# Fitting a nanobody to a DUF5811 family protein

The target is a DUF5811 family protein from Halobacteriales, and the sequence here may be a single domain of it. The site spans an acid-rich helix and the neighbouring strands and loops.

Target sequence: MHGNTPYTGPSEDADLSSEQLRTLQNDVASVTEQTRALLPDEFVVGSELTSRTDGTHGTVSVQPPVGRVISTGVPTDASDEEHSDLAHELAAGAALQVKRAISDVDPTAG

Starting nanobody: DVQLQASGGGSVQAGGSLRLSCVASQNISSLIGMGWYRQVPGSQRERVALIFRYGIIYAGSVEGRFTISRDNAKNSIYLQMNNLKPEDSAVYYCRALYDRYYWGQGTQVTVSS

This is the structural model for those sequences.
């Protein structure tokens, strides 16, 4: 009698380990919190984890009071200093979306 | 996969200037950011200057002396280094951010007293 199972995937957690997932969540939270600190309260900052074929990725997004959502990925090898850099970049991009939204309205005002 | 080629290093006297160049293998408008890091043997690499889609960041030690710029048509970034000091001597590396960080080969900058 052969107990050979044709297929199995008990260790097929291509997903992150619990520690890897916690690390990614902490990195994303760091960028999110720093981005909120750079922007007025009318900007809404959020984050999410996204499953892809090459693994789970973290994204931080800003919804400005007017204009499009702006987002950035959080690289897996980013340092704490680089989290601050991404937050500043995201805040700058969010401010630009407000400026662009105002410009898109101007043709109807003139 | 992003390939980066840095150039423009060399030897100068203190107070001199150099201009580093880095060309990317793909359209740099598709990258999240690019920049320059430097490293002295036995130390960790340190940030020098970063250029993103929306902002520019300098290390405090180089602010006012170094200027990063971008030329999308040439798929390149540049680092203009003025008023160089011996402590600026290092291997300078170009870095790009897309889905992860990518590094170019370094270019040596040597500043003599």
């Amino acid at each position: 009698m052969h107990g050979n199972t044709p297929y199995t995937g008990p260790s097929e957690d291509a997903d992150l380990s619990s520690e890897q997932l916690r690390t990614l969540q902490n990195d994303v939270a760091s960028v999110t919190e720093q981005t909120r600190a750079l922007l007025p309260d009318e900007f809404v900052v959020g984050s999410e984890l996204t499953s892809r074929t090459d693994g789970t990725h973290g994204t931080v997004s800003v919804q400005p009071p007017v204009g499009r959502v702006i987002s950035t990925g959080v690289p897996t090898d980013a340092s704490d200093e680089e989290h601050s850099d991404l937050a500043h970049e995201l805040a700058a991009g969010a401010a630009l979306q407000v400026k662009r939204a105002i410009s898109d309205v101007d043709p109807t005002a003139g | 996969d992003v390939q980066l080629q840095a150039s423009g290093g060399g030897s100068v006297q203190a107070g001199g200037s150099l201009r580093l160049s880095c060309v990317a293998s793909q359209n740099i408008s598709s990258l999240i950011g690019m920049g320059w890091y430097r490293q002295v043997p036995g130390s960790q690499r340190e940030r020098v200057a970063l250029i993103f889609r929306y902002g520019i960041i300098y290390a405090g030690s180089v602010e006012g002396r170094f200027t990063i710029s971008r030329d999308n048509a040439k798929n390149s970034i540049y680092l203009q280094m003025n008023n160089l000091k011996p402590e600026d001597s290092a291997v300078y590396y170009c870095r790009a951010l897309y889905d992860r960080y990518y590094w170019g080969q370094g270019t040596q900058v040597t500043v003599s007293s």

All structures and binding effects described here are computed, not measured. Residues are numbered sequentially along each chain, without an antibody numbering scheme.

At the start, the binder's second complementarity-determining region (CDR2) lies along the target helix around Asp85 and Glu89. The binder's framework Arg47 forms salt bridges with target Glu81 and Asp85, and its CDR3 Arg95 forms one with target Glu82. Each step makes substitutions in the running best, initially this starting design.

## Step 1: p.Phe52Leu, p.Arg53Gly and p.Tyr54Phe

In CDR2, binder Phe52 rests against target Asp85 and Glu89, while binder Tyr54 covers target Ile70, Glu89, Ala92, Gly93 and Leu96. Binder Arg53 and Tyr54 make backbone hydrogen bonds to that glutamate. What happens when positions 52 to 54 become leucine, glycine and phenylalanine?

Prediction: Computed binding goes down, and the starting design stays. No reliable pose emerges. A smaller side chain, a looser backbone or the missing hydroxyl could each contribute.

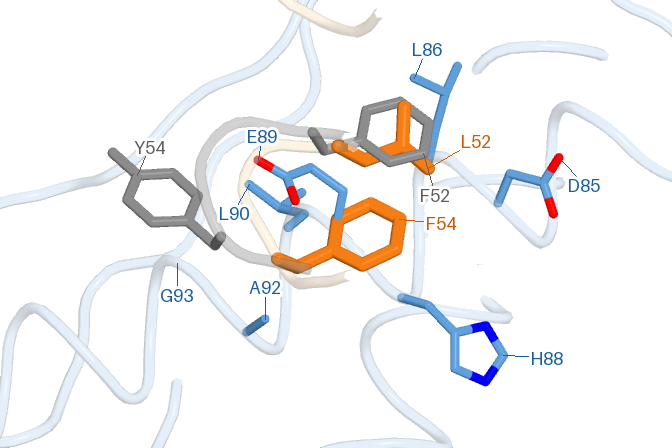
Binder p.Tyr54Phe and p.Phe52Leu laid onto the earlier pose, with old side chains gray, new ones orange and target residues, including Asp85, Glu89 and Ala92, blue. In every panel, a dashed line is a polar contact in that particular model; a bond that most other predictions lack is treated as absent in the text.

## Step 2: p.Gly55Leu

Binder Gly55, also in CDR2, meets the target only through a backbone hydrogen bond to Glu89. How does leucine fare here?

Prediction: By the model, the variant is more likely to bind, and it becomes the running best. Leu55 keeps the hydrogen bond and settles against target His88, Glu89 and Ala92, probably burying helix surface that glycine leaves exposed.

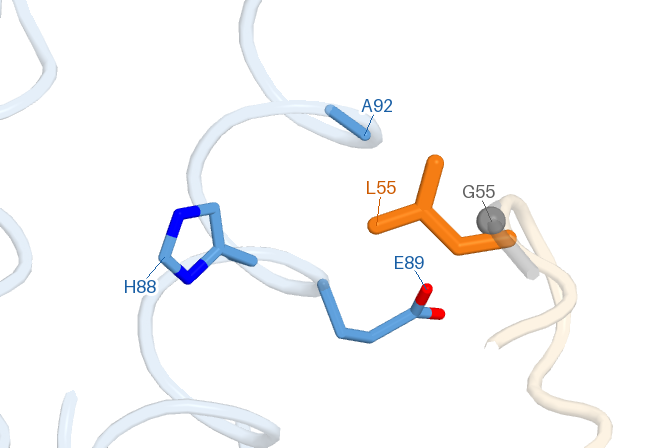
Binder p.Gly55Leu beside target His88, Glu89 and Ala92.

## Step 3: p.Leu50Tyr and p.Tyr54Met

Binder Leu50 in CDR2 only grazes target Asp85, whereas binder Tyr54 covers the target patch around Ile70 and Leu96. What follows from adding a ring at 50 and removing one at 54?

Prediction: Computed binding falls sharply, and neither substitution is kept. The model cannot place the binder with confidence, and the two effects cannot be separated.

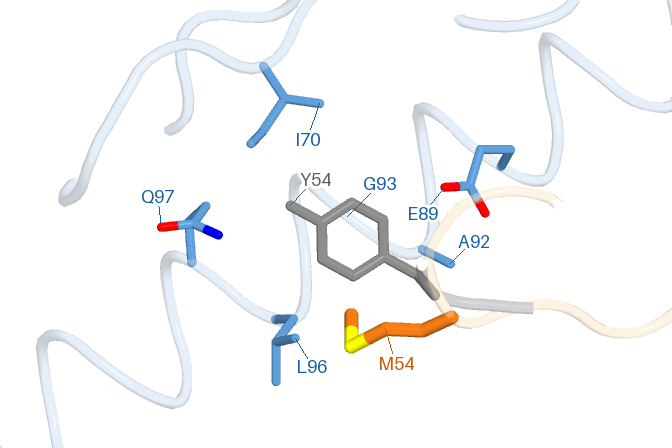
Binder p.Tyr54Met laid onto the earlier pose, near target Ile70, Glu89 and Leu96.

## Step 4: p.Tyr54Ile

Binder Tyr54 reaches both the target's strand, at Ile70, and its helix, around Gly93. What does isoleucine, hydrophobic but shorter, do in its place?

Prediction: The model finds this design less likely to bind, so tyrosine stays. Ile54 retains the backbone hydrogen bond and touches target Glu89, Ala92 and Leu96, but loses Ile70 and Gly93. Glycine leaves a shallow hollow on a helix, which a flat ring probably covers better.

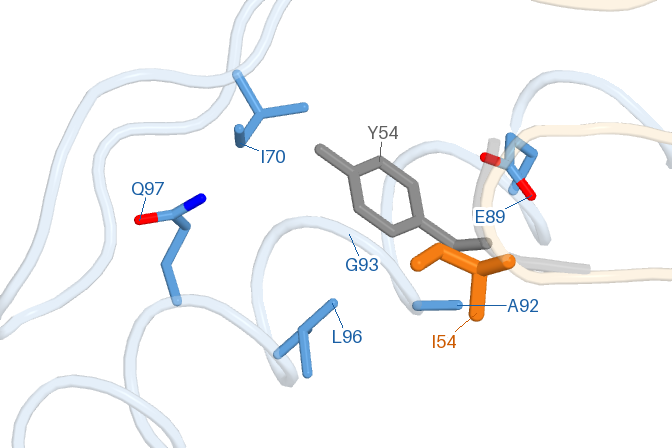
Binder p.Tyr54Ile with target Ile70, Glu89, Ala92, Gly93 and Leu96.

## Step 5: p.Tyr54Lys

The target neighbours of binder Tyr54 include acidic Glu89 as well as nonpolar Ile70 and Leu96. How is a positively charged lysine received?

Prediction: Computed binding goes down steeply, and the running best is unchanged. There is no dependable pose to inspect, but placing a charge on a largely nonpolar patch is probably costly.

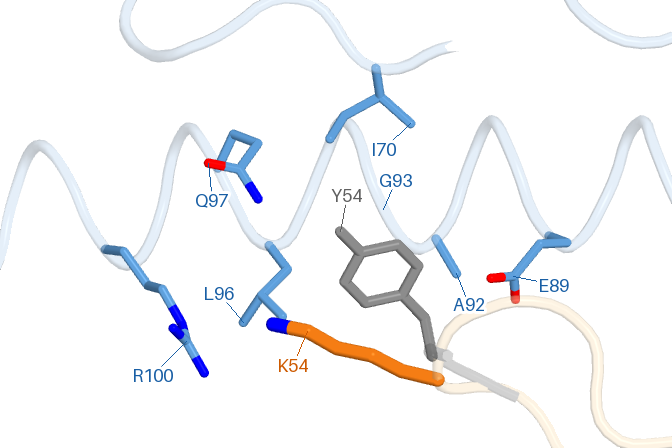
Binder p.Tyr54Lys laid onto the earlier pose, among target Ile70, Glu89 and Leu96.

## Step 6: p.Tyr54Gln

Glutamine is polar but uncharged. What if it replaces binder Tyr54 against target Ala92, Gly93 and Leu96?

Prediction: Binding becomes far less likely by the model, and the substitution is dropped. The binder's placement is uncertain. Since a neutral residue also does poorly, losing the ring's broad nonpolar face seems to matter apart from charge.

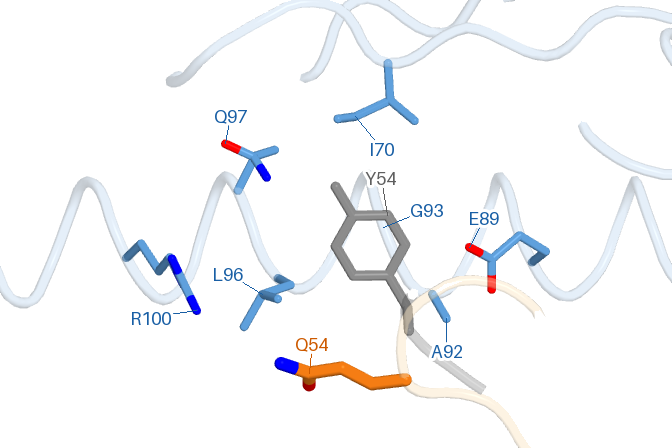
Binder p.Tyr54Gln laid onto the earlier pose, near target Ala92, Gly93 and Leu96.

## Step 7: p.Tyr54Arg

Arginine is long and ends in a flat, charged group. How does it compare with binder Tyr54 between target Ile70 and Glu89?

Prediction: A large drop in computed binding leaves tyrosine in place. No convincing pose is found. Reach and flatness apparently do not suffice when the group is charged and strongly hydrated.

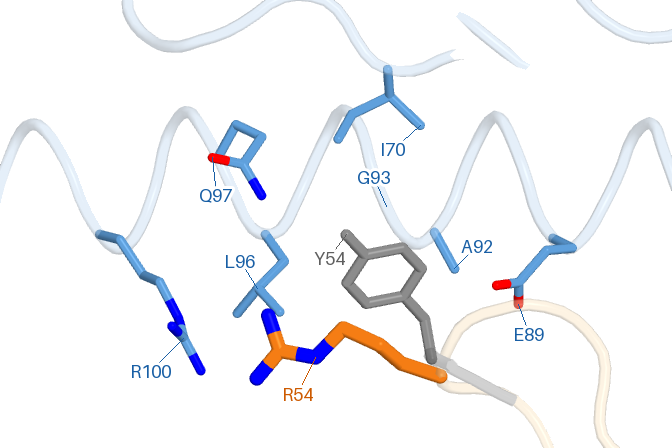
Binder p.Tyr54Arg laid onto the earlier pose, with target Ile70, Glu89 and Leu96.

## Step 8: p.Phe52Tyr and p.Leu55Ile

Binder Phe52 lies against target Asp85 and Glu89, and binder Leu55 against target His88, Glu89 and Ala92. What comes of adding a hydroxyl to the first and moving the branch point of the second?

Prediction: The pair is much less likely to bind, by the model, and is discarded. Without a trustworthy pose, the cause could be the hydroxyl, the branching near the backbone or both.

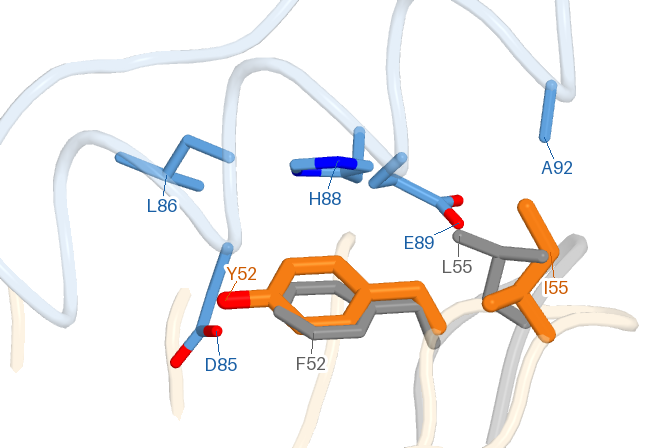
Binder p.Phe52Tyr and p.Leu55Ile laid onto the earlier pose, beside target Asp85, His88, Glu89 and Ala92.

## Step 9: p.Ile32His and p.Ile57Lys

Binder Ile32 in CDR1 contacts target Thr72 and Gly73, while binder Ile57 in CDR2 contacts target Asp85. What happens when they become histidine and lysine?

Prediction: Computed binding goes up greatly, and both substitutions join the running best. His32 keeps the strand contacts and adds a hydrogen bond to the backbone of target Gly73. Lys57 forms a salt bridge with target Asp85, and binder Leu97 now meets target Pro75. Each new residue plausibly supplies a partner for a polar target group, though their shares of the gain are unknown.

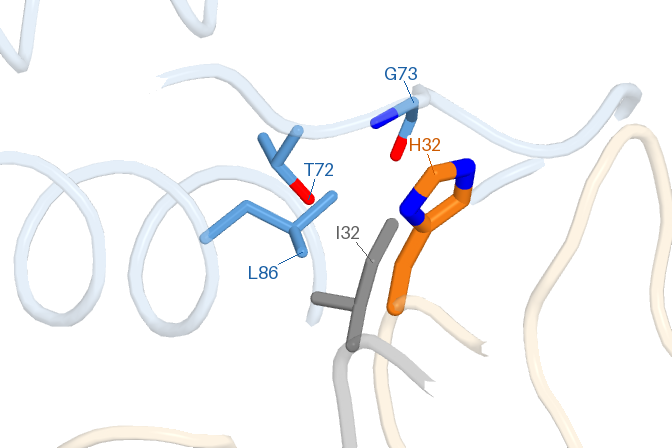
Binder p.Ile32His with target Thr72, Gly73 and Leu86.

## Step 10: p.Phe52Ser, p.Tyr98Ser and p.Arg100Met

Binder Phe52 rests on target Asp85 and Glu89. In CDR3, binder Tyr98 brushes target His57 and Gly73 through Pro75, and binder Arg100 skims target Pro75 and Thr76. How do two serines and a methionine fare?

Prediction: Computed binding drops heavily, so none is carried forward. The pose is unresolved. Removing two aromatic rings may cost packing, but no single substitution can be blamed.

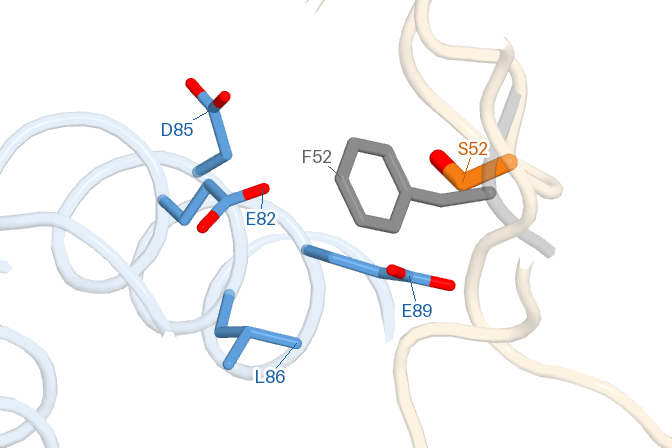
Binder p.Phe52Ser near target Glu82, Asp85, Leu86 and Glu89.

## Step 11: p.His32Thr and p.Tyr101Leu

Binder His32 hydrogen-bonds to target Gly73. Binder Tyr101 in CDR3 sits against target Pro75, Ala78 and Glu82, hydrogen-bonding to the glutamate. What do threonine and leucine do here?

Prediction: The model makes binding far less likely, and the running best stands. The binder shifts, leaving Thr32 without a stable contact and Leu101 only glancing off target Thr72, Gly73 and Leu86. One or both original residues probably help fix its orientation.

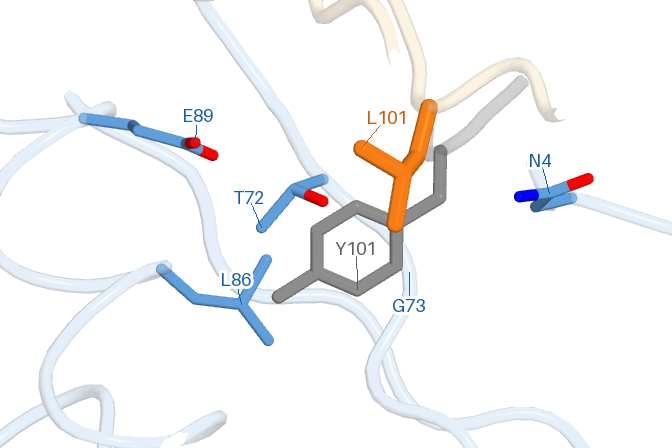
Binder p.Tyr101Leu, with the old binder laid onto the new pose, near target Thr72, Gly73 and Leu86.

## Step 12: p.Tyr54Pro and p.Leu97Val

Binder Tyr54 now covers target Ile70, Glu89, Gly93 and Leu96, with its backbone bonded to Glu89. Binder Leu97 in CDR3 touches target Pro75. What changes with proline at 54 and valine at 97?

Prediction: Computed binding goes down by a wide margin, and both are set aside. Val97 still touches target Pro75, but Pro54 makes only faint contacts. The pose moves, and binder Arg47 trades its salt bridges with target Glu81 and Asp85 for one with Glu89. Proline lacks both an aromatic ring and a backbone NH, a plausible cause that this pair does not isolate.

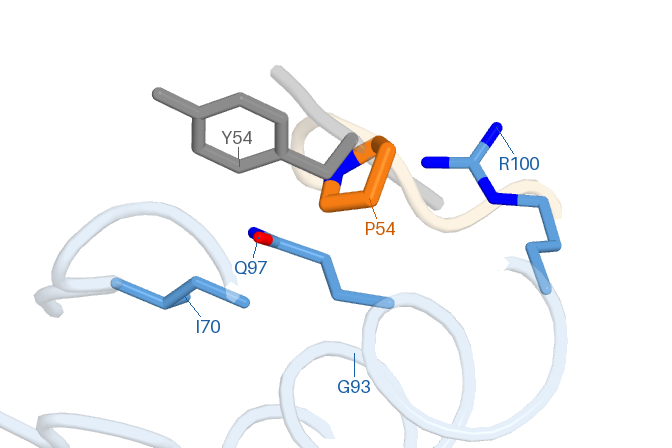
Binder p.Tyr54Pro, with the old binder laid onto the new pose, near target Ile70, Gly93 and Gln97.

## Step 13: p.Leu50Ile

Binder Leu50 has only slight contact with target Asp85. What is the effect of its isomer, isoleucine?

Prediction: This design is much less likely to bind, by the model, so leucine remains. Ile50 sits more firmly against target Asp85, and target Ala92 contacts binder Tyr54 instead of Leu55. Binder His32 loses its hydrogen bond to target Gly73. That loss may contribute, but the contacts do not fully explain so large a drop.

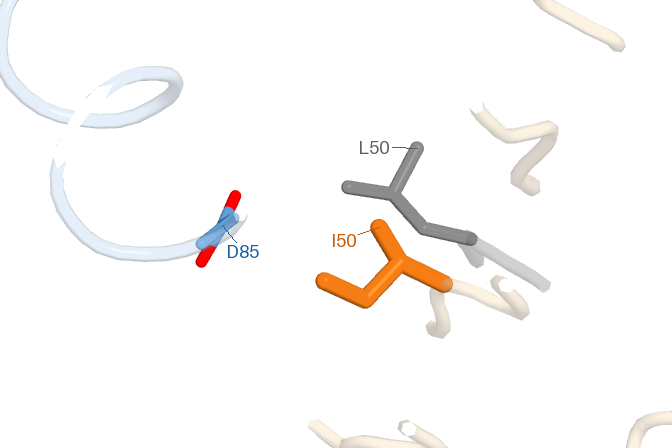
Binder p.Leu50Ile beside target Asp85.

## Step 14: p.Phe52Tyr

Binder Phe52 presses against target Asp85 and Glu89. What does adding a hydroxyl do on its own?

Prediction: Computed binding falls steeply, and phenylalanine is retained. Tyr52 keeps both contacts and even hydrogen-bonds to target Asp85, so the contacts do not explain the result. Perhaps stripping water from these polar groups costs more than the bond returns. This substitution could also account for the drop in step 8.

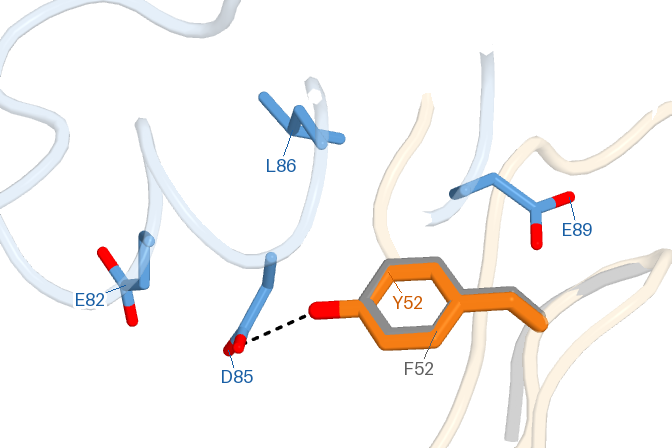
Binder p.Phe52Tyr with target Glu82, Asp85, Leu86 and Glu89.

## Step 15: p.Leu50Trp

Binder Leu50 just reaches target Asp85. How does the much larger tryptophan fare?

Prediction: By the model, binding is far less likely, and the substitution is not kept. Trp50 finds no lasting target contact, and the binder moves. Its His32 loses target Gly73 and its Arg47 loses packing against target Glu81, although its Arg95 gains a salt bridge with target Asp77. Taken with step 13, this suggests that leucine's shape helps seat the surrounding interface.

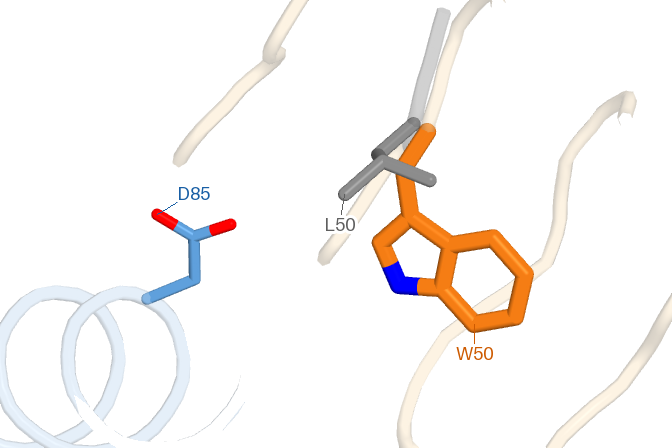
Binder p.Leu50Trp beside target Asp85.

## Step 16: p.Arg53Asn, p.Leu97Ile and p.Asp99Asn

Binder Arg53 bonds through its backbone to target Glu89, and binder Leu97 touches target Pro75. Binder Asp99 in CDR3 lies near target Asp54, rests on target His57 and shares a backbone hydrogen bond with target Thr76. What results from asparagines at 53 and 99 and isoleucine at 97?

Prediction: Computed binding goes up, and all three enter the running best. The contacts with target Glu89, Pro75, His57 and Thr76 persist, while Asn99 gains a hydrogen bond to the backbone of target Asp54. Relief of repulsion between the aspartates is a likely reason, though the other substitutions may contribute.

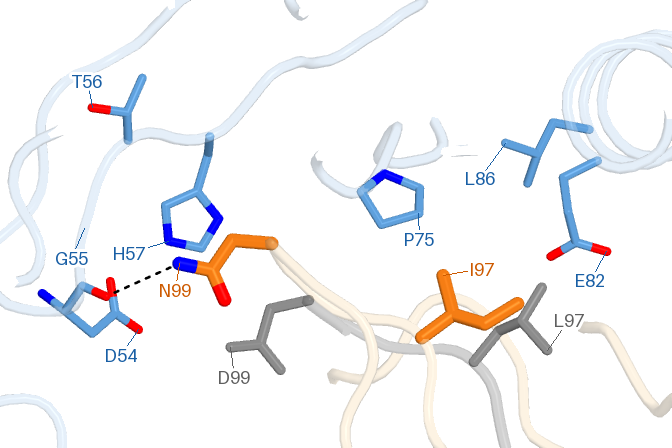
Binder p.Asp99Asn and p.Leu97Ile near target Asp54, His57 and Pro75.

## What this target wants from a binder

The overall best design comes from step 16 and is, by the model, far more likely to bind than the start. It carries p.Ile32His, p.Arg53Asn, p.Gly55Leu, p.Ile57Lys, p.Leu97Ile and p.Asp99Asn, and its interface is predicted with confidence.

Final nanobody: DVQLQASGGGSVQAGGSLRLSCVASQNISSLHGMGWYRQVPGSQRERVALIFNYLIKYAGSVEGRFTISRDNAKNSIYLQMNNLKPEDSAVYYCRAIYNRYYWGQGTQVTVSS

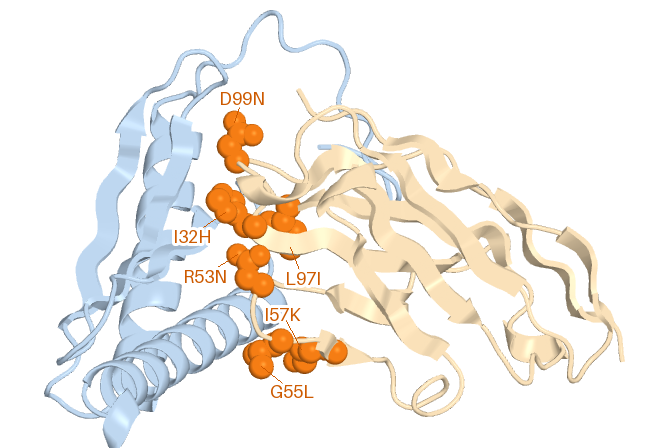
The whole final complex, with the target pale blue, the binder pale orange and side chains that differ from the start as orange spheres.

Along the target helix, the predictions favor broad nonpolar surfaces from CDR2: phenylalanine at 52, tyrosine at 54 and leucine at 55, with the backbone of 53 to 55 bonding to target Glu89. They also favor positive charges at binder positions 47, 57 and 95, facing the target's cluster of Glu81, Glu82 and Asp85.

On the strands and loops, they favor hydrogen bonding combined with packing. Binder His32 pairs with target Gly73, binder Tyr98 and neutral Asn99 with target Asp54, and binder Tyr101 with target Glu82, while an aliphatic residue at binder position 97 meets target Pro75.

The predictions argue against charged or smaller residues at binder position 54, an added hydroxyl at 52, isoleucine or tryptophan in place of Leu50 and, more tentatively, an acid at 99.